The YCII-related domain-containing protein, a bacterial target, posed a problem of mixed chemistry. At this site a nanobody had to cover nonpolar groups on helices and a strand, satisfy backbone and loop hydrogen bonds, and accommodate nearby charges of both signs.

Target sequence: MLYVLHAYDFTDEQALDRRLAARPHHFEGARQLKANGHFVMGGALLSPEGTMIGSMMVVDFEHEQALRQWLDAEPYVTGQVWEKIDIKPFRQADI

Starting nanobody: QVQLQESGGGLVQAGGSLRLSCAVSGSLSSFVNVGWYRQAPGKQREFVASIDSAGTGIYRDSVKGRFTISRDNAKNTVYLQMNSLKPEDTAVYYCNARRIVYDGGFYLAAYWGQGTQVTVSS

Here is the predicted structure of the unmutated complex.
């Protein structure tokens, strides 16, 4: 099952510092997802001024339980980088 | 309904110590993290510290080495030990707890306490 994630960062003065501290672990996690066939695409959401304000990811998991287990350990979740997350089941258009 | 109850605030002289507690209703292990934010009058709320389910703490730079966050799963309580307090630490301290919930999709729900006042006099 494909899932689309939209996440938005905290906006306090220390939020970017936390994102930068968590980023190496986040990238290692994303590389592992890709190697295991769970990562479809993703990247940073930007403000009009080009600053990072969040993330978008499309991931592929067999079960909701596997998705939850991944999120519970996600460095941007545990590291207080993402303030809000919305995840929906996703069907790619066939075009 | 999740309830967060803060305690341990008060008035203390500079250089002193306080220990804040945040008692969480239900199981503390159901949260991906529990932490502390603070807000001084006329200022934005700012991150102080957070502890995840594995017991790993993160801190704002200005409190590293002075503040220690810890958790007691048996008591469903998170503690903030505040040492070497400075007048700049004066604020209302808010407990924050976050977990993954399902409501037509997965989202990260956040819960806040009412706050506890910390006042550091010179």

Every structure and binding change here was computed, not measured. Numbering runs sequentially along each chain, not by an antibody scheme. All mutations were in the binder, each made on the baseline, the best design up to that point.

## Round 1: N33E and L108F

Asn33 in CDR1 hydrogen-bonded to target Gln80 and the Val77 backbone, while Leu108 in CDR3 lay against target Ile85, pairing with its backbone. With N33E and L108F, predicted affinity fell far below the baseline. No reliable pose emerged, and either mutation could have been responsible.

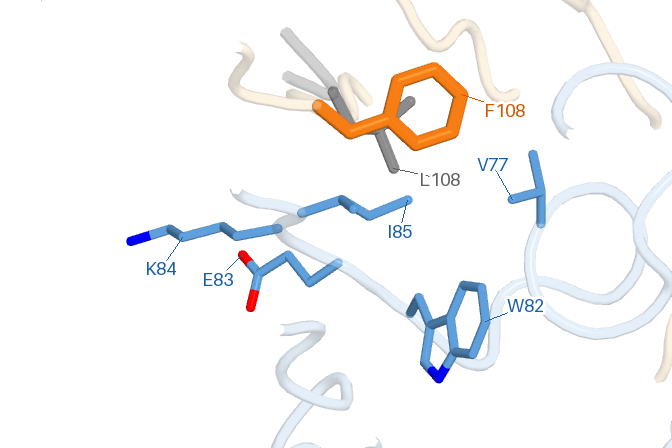
L108F near target Val77, Trp82 and Ile85, with the old side chain gray, the new one orange and the target blue. Dashes in these pictures mark polar contacts in a single prediction; only those that persist from model to model count as bonds in the text.

## Round 2: V32S and I58N

Val32 in CDR1 touched target Asp72 and Val77, and Ile58 in CDR2 touched target Gly79 and Gln80. Modeled together, V32S and I58N appeared to impair binding severely. The binder could not be placed with confidence, perhaps because both nonpolar contacts had turned polar.

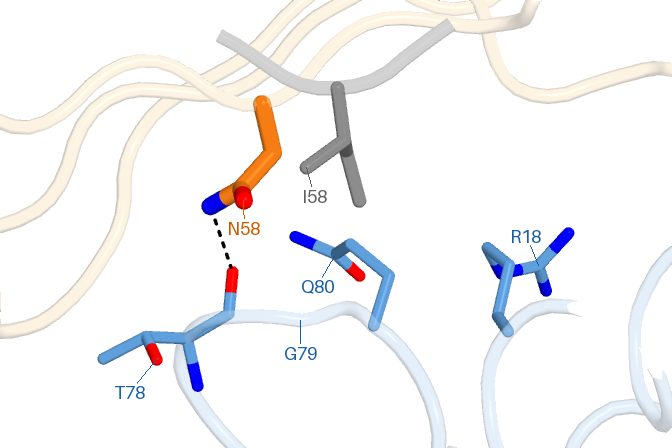
I58N with target Arg18, Thr78, Gly79 and Gln80.

## Round 3: L108F

Leu108, resting on target Ile85, was now mutated alone. In predicted binding, the L108F variant was greatly improved, and it became the baseline. The ring reached target Val77 and the stretch from Trp82 to Ile85. That wider nonpolar coverage may have contributed, although the backbone pairing was gone. The result also implicated N33E in round 1.

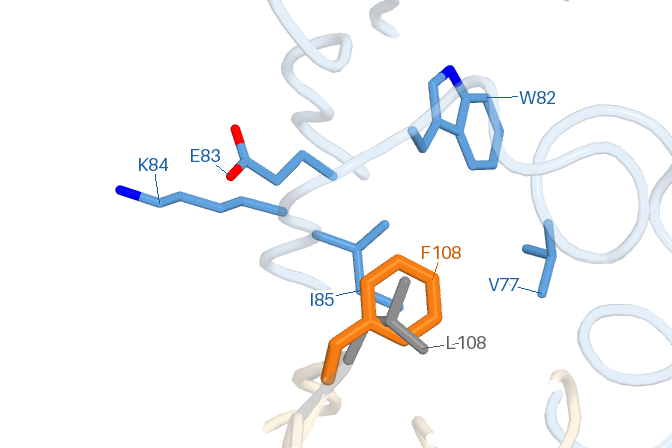
L108F with target Val77 and Trp82 through Ile85.

## Round 4: I58R and F106W

Ile58 touched target Gly79. Phe106 in CDR3 sat against target Glu64, Leu67, Arg68, Leu71 and Ile87, pairing with the Ile87 backbone. Should I58R and F106W be made, the model indicated, recognition would deteriorate. Arg58 bonded to the target's Thr78 backbone, and Trp106 kept the packing but lost the backbone pairing. The larger ring may have fitted less well, though neither mutation was isolated.

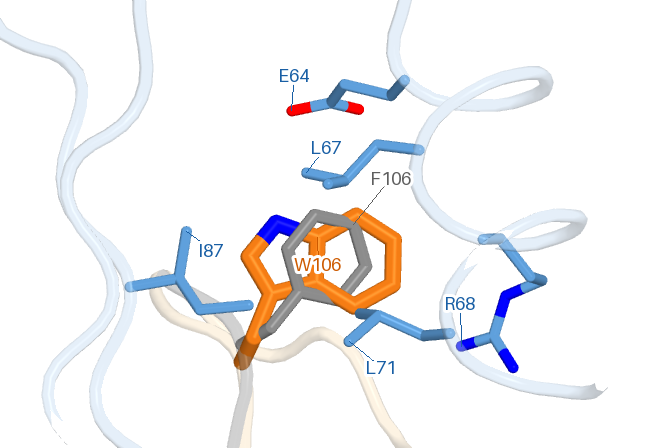
F106W with target Glu64, Leu67, Arg68, Leu71 and Ile87.

## Round 5: D52S and F108I

Asp52 in CDR2 touched target Thr78, and Phe108 covered target Val77 and Trp82 through Ile85. When D52S and F108I were made, computed binding stayed about level, and the baseline was kept. Ser52 still met Thr78, but Ile108 reached only Ile85. Either removing the Asp52 charge offset that loss, or breadth of contact was not the whole story at 108.

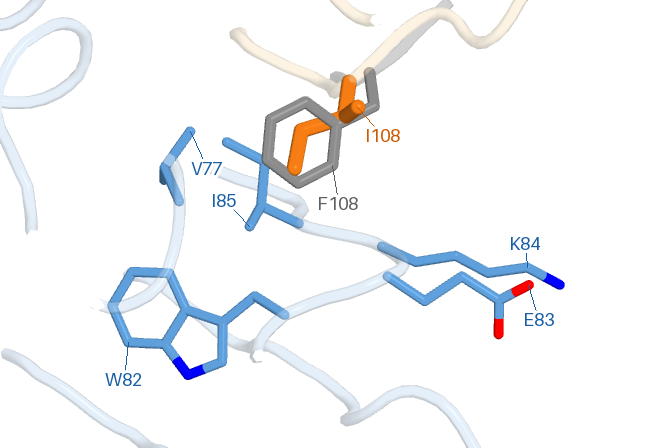
F108I with target Val77 and Trp82 through Ile85.

## Round 6: R98W and F108R

Arg98 in CDR3 touched target Phe10 and bonded to the backbones of Val77 and Trp82, residues that Phe108 packed against. For the R98W and F108R variant, predicted affinity decreased sharply. Trp98 met target Val77 and Gln80 without those backbone bonds, while Arg108 paired with Ile85 but left Val77 and Trp82. Lost bonds and a charge on a nonpolar patch were both plausible costs.

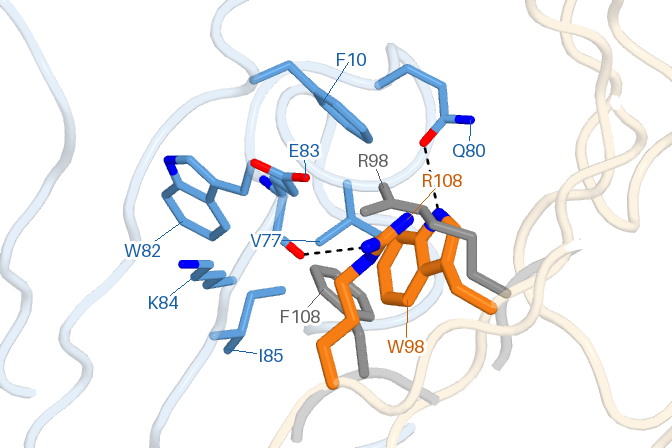
F108R and R98W with target Phe10, Val77, Gln80, Trp82 and Ile85.

## Round 7: D52P and G105T

Asp52 rested on target Thr78, while Gly105 in CDR3 only grazed target Ile87. In the model, D52P with G105T appeared to enhance binding, and both were carried forward. Pro52 kept the Thr78 contact, and Thr105 bonded to the Ile87 backbone as Phe106 lost its pairing there. The new bond or stiffer loops might have helped, but the credit could not be divided.

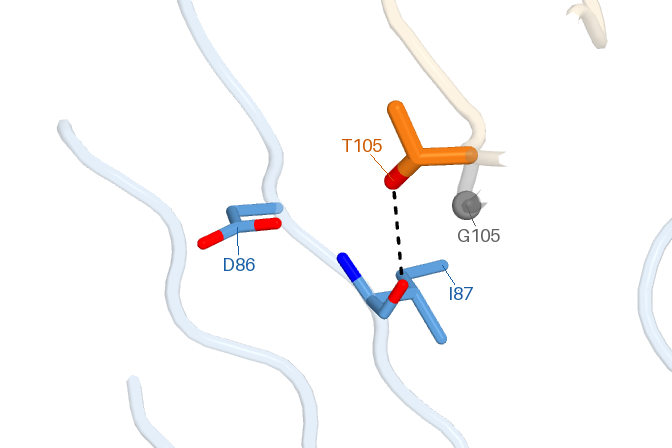
G105T with target Asp86 and Ile87.

## Round 8: N33Y

Asn33 now bonded to the target's Thr78 backbone and touched Gln80. The N33Y variant was heavily impaired in predicted binding. Tyr33 kept the Gln80 contact without the bond, and binder Phe47 lost hold of target Gln14 and Arg18. The position seemed to suit a small, neutral hydrogen-bonding group.

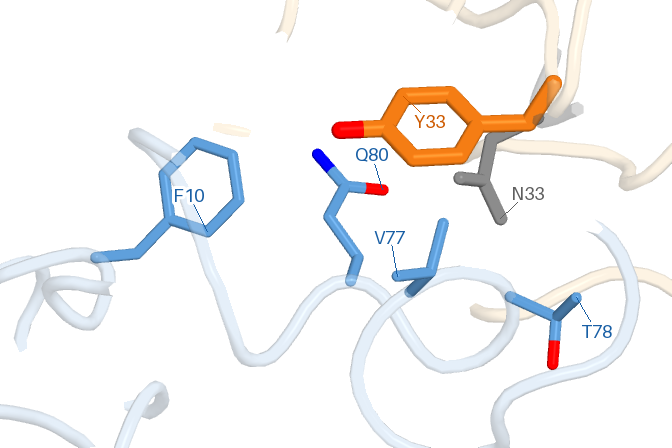
N33Y with target Phe10, Val77, Thr78 and Gln80.

## Round 9: N33Y and I100L

Asn33 held target Thr78 and Gln80, while Ile100 in CDR3 packed against target Arg68 and Leu71 and bonded to Arg68 through its backbone. With N33Y and I100L, recognition was expected to deteriorate badly. Leu100 preserved its contacts, and Tyr33 found target Phe10, Trp82 and new backbone bonds, but the pose shifted and binder Tyr37 lost its bond to Gln80. Given round 8, tyrosine was the likelier cause.

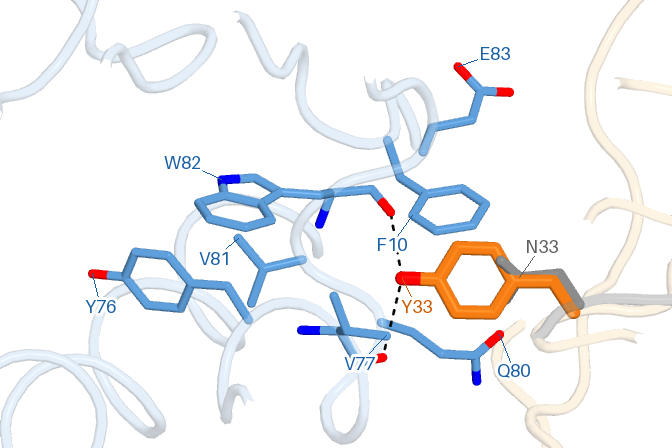
N33Y, with the old binder overlaid on the new pose, near target Phe10, Val77, Gln80 and Trp82.

## Round 10: F106N

Phe106 lay among target Glu64, Leu67, Arg68, Leu71 and Ile87. Making F106N sent predicted binding steeply down, with no dependable pose. A small amide probably could not fill this largely nonpolar space between helix and strand.

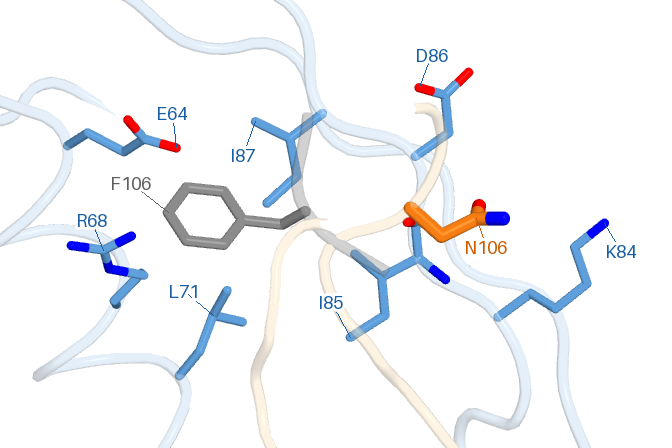
F106N with target Glu64, Arg68, Leu71 and Ile87.

## Round 11: Y102H and F108G

Tyr102 in CDR3 packed against and hydrogen-bonded to target Glu64, and Phe108 covered the patch around target Trp82. With Y102H and F108G, computed affinity dropped far below the baseline. The pose was uncertain. Removing the side chain at 108 likely left that patch bare, though His102 may also have hurt.

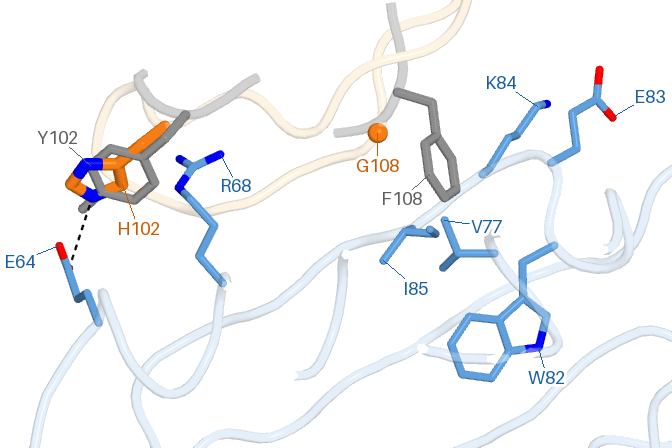
F108G and Y102H with target Glu64, Arg68, Val77, Trp82 and Ile85.

## Round 12: I58Y and N96Y

Ile58 touched target Gly79, and Asn96 in CDR3 scarcely reached target Gln80. As modeled, I58Y with N96Y left binding essentially unaffected, and neither was kept. Tyr58 stayed on Gly79 and Tyr96 met target Phe10 and Gln80, so added contact brought no evident net gain.

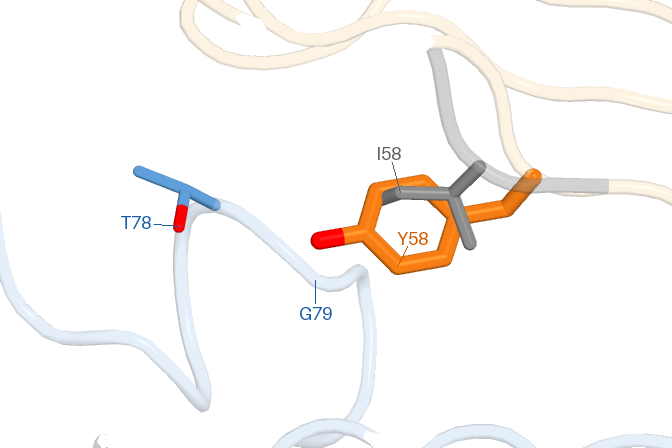
I58Y with target Thr78 and Gly79.

## Round 13: Y102D

Tyr102 leaned on target Glu64 and hydrogen-bonded to it. Predicted binding of the Y102D variant was severely impaired, and no credible pose was found. Replacing a ring with a carboxylate beside Glu64 probably traded packing for repulsion.

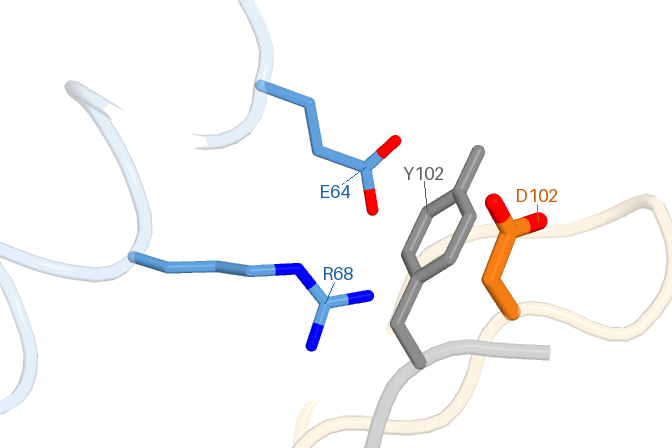
Y102D with target Glu64 and Arg68.

## Round 14: F108D

Phe108 spanned target Val77 and Trp82 through Ile85. Were F108D made, the model suggested, recognition would deteriorate greatly. Asp108 formed a salt bridge with target Lys84 and bonded to the Ile85 backbone, while binder Tyr37 and Ser50 lost their bonds to Gln80. The new polar contacts apparently could not replace nonpolar coverage.

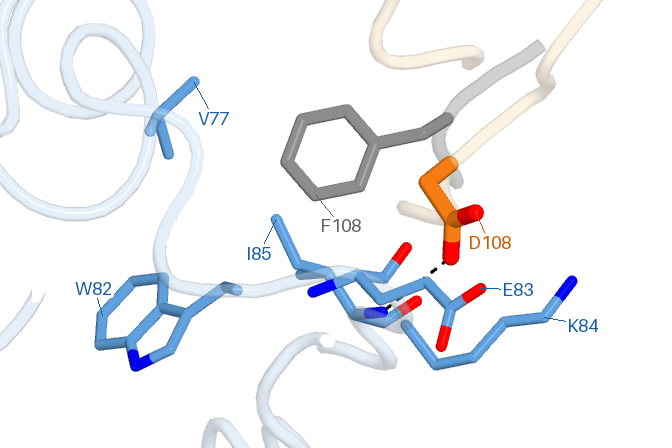
F108D with target Val77, Trp82, Lys84 and Ile85.

## Round 15: S50T and I100L

Ser50 in CDR2 hydrogen-bonded to target Gln80, and Ile100 lay against target Arg68 and Leu71. When S50T and I100L were made, predicted binding went up, and the pair entered the baseline. Thr50 kept the bond and added packing against Gln80, while Leu100 retained the same partners. Threonine's extra methyl or a better leucine fit might have explained the gain.

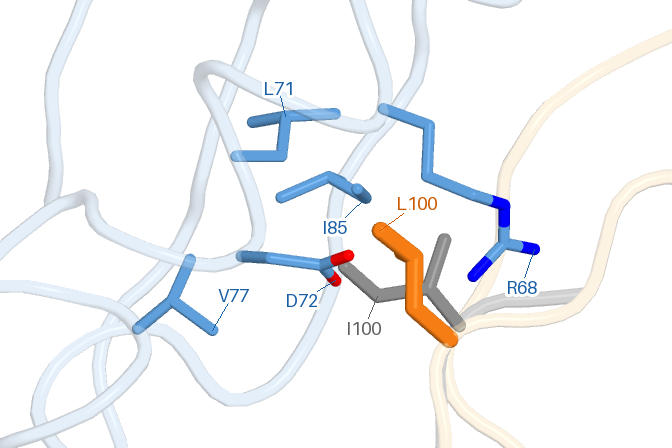
I100L with target Arg68, Leu71, Asp72, Val77 and Ile85.

## Round 16: R98Y and Y102F

Arg98 touched target Phe10 and Gln80 and bonded to the Val77 and Trp82 backbones. Tyr102 now simply packed against target Glu64. For R98Y with Y102F, predicted affinity decreased. Both rings kept the packing, but the backbone bonds from 98 disappeared, which seemed the likelier cost.

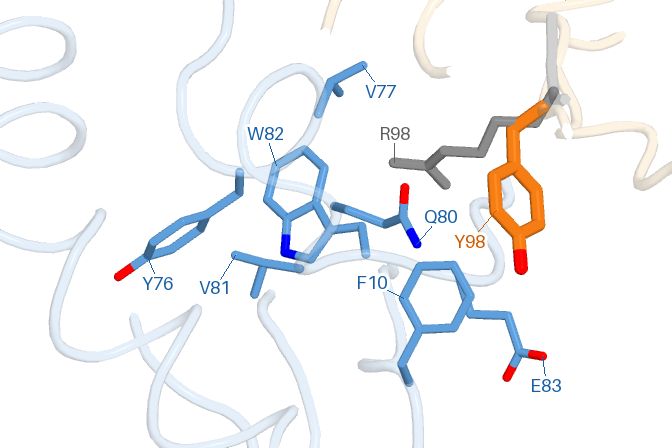
R98Y with target Phe10, Val77, Gln80 and Trp82.

## Round 17: V32I and R98E

Val32 touched target Val77, and Arg98 bonded to the backbones of target Val77 and Trp82. Modeling V32I with R98E indicated much weaker binding, without a trustworthy pose. Glutamate cannot donate hydrogen bonds to backbone carbonyls as arginine can, a plausible cause, although V32I was not tested separately.

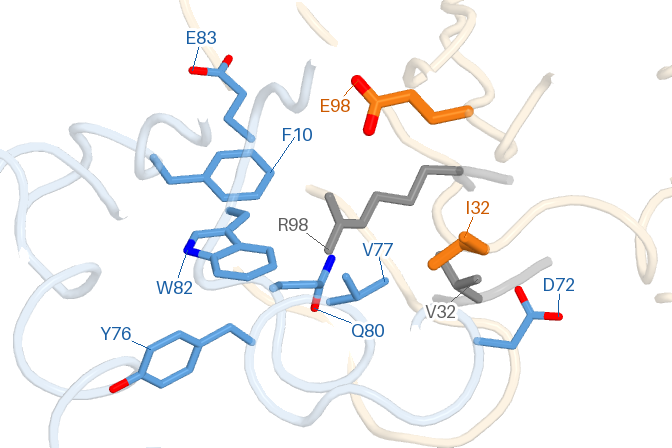
R98E and V32I with target Phe10, Asp72, Val77, Gln80 and Trp82.

## Round 18: P52Q and F106K

Pro52 touched target Thr78, and Phe106 occupied the space by target Leu67, Leu71 and Ile87. The P52Q and F106K variant was strongly impaired in computed binding. Gln52 gained a bond to the Thr78 backbone, but Lys106 only brushed target Ile85 and Asp86, and binder Leu100 lost its bond to Arg68. As in round 10, vacating that space probably mattered most.

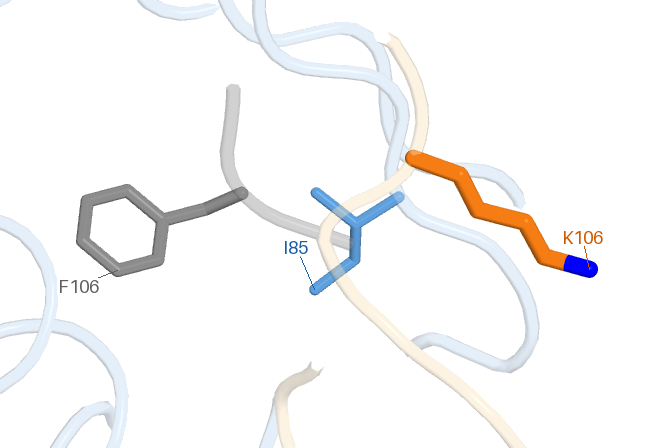
F106K, with the old binder overlaid on the new pose, near target Ile85.

## What this target favors

The best design came from round 15 and carried S50T, D52P, I100L, G105T and L108F. It was predicted to bind far better than the start, with a confidently modeled interface.

Final nanobody: QVQLQESGGGLVQAGGSLRLSCAVSGSLSSFVNVGWYRQAPGKQREFVATIPSAGTGIYRDSVKGRFTISRDNAKNTVYLQMNSLKPEDTAVYYCNARRLVYDGTFYFAAYWGQGTQVTVSS

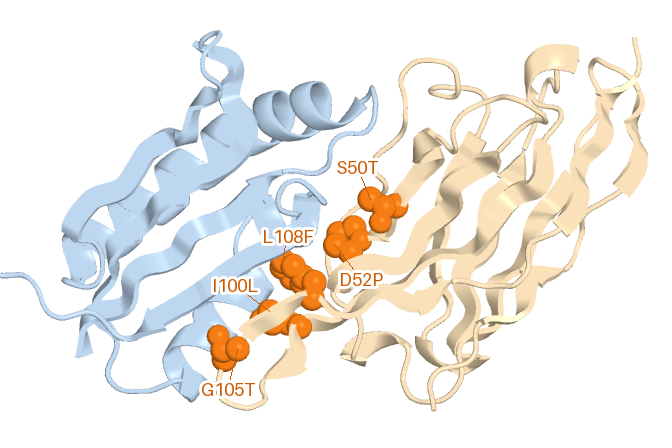
The final complex, target pale blue and binder pale orange, with side chains that differ from the start as orange spheres.

The predictions favored nonpolar side chains in CDR3: Phe106 against target Leu67, Leu71 and Ile87, Phe108 over Val77, Trp82 and Ile85, and an aliphatic residue at 100 on Arg68 and Leu71. Isoleucine at 108 held level alongside D52S. Tyr102 suited target Glu64.

Around the target's Val77 to Trp82 segment, they favored hydrogen bonding, with Asn33 and Arg98 engaging the backbone and Tyr37 and Thr50 engaging Gln80. Pro52, Thr105, Thr50 and Leu100 were supported only as pairs.

The predictions argued against polar or charged residues at 106, charge at 108 even with a salt bridge, an acid at 102, and bulk or an acid at 33. Every variant replacing Arg98 also fared worse, though each carried a second mutation.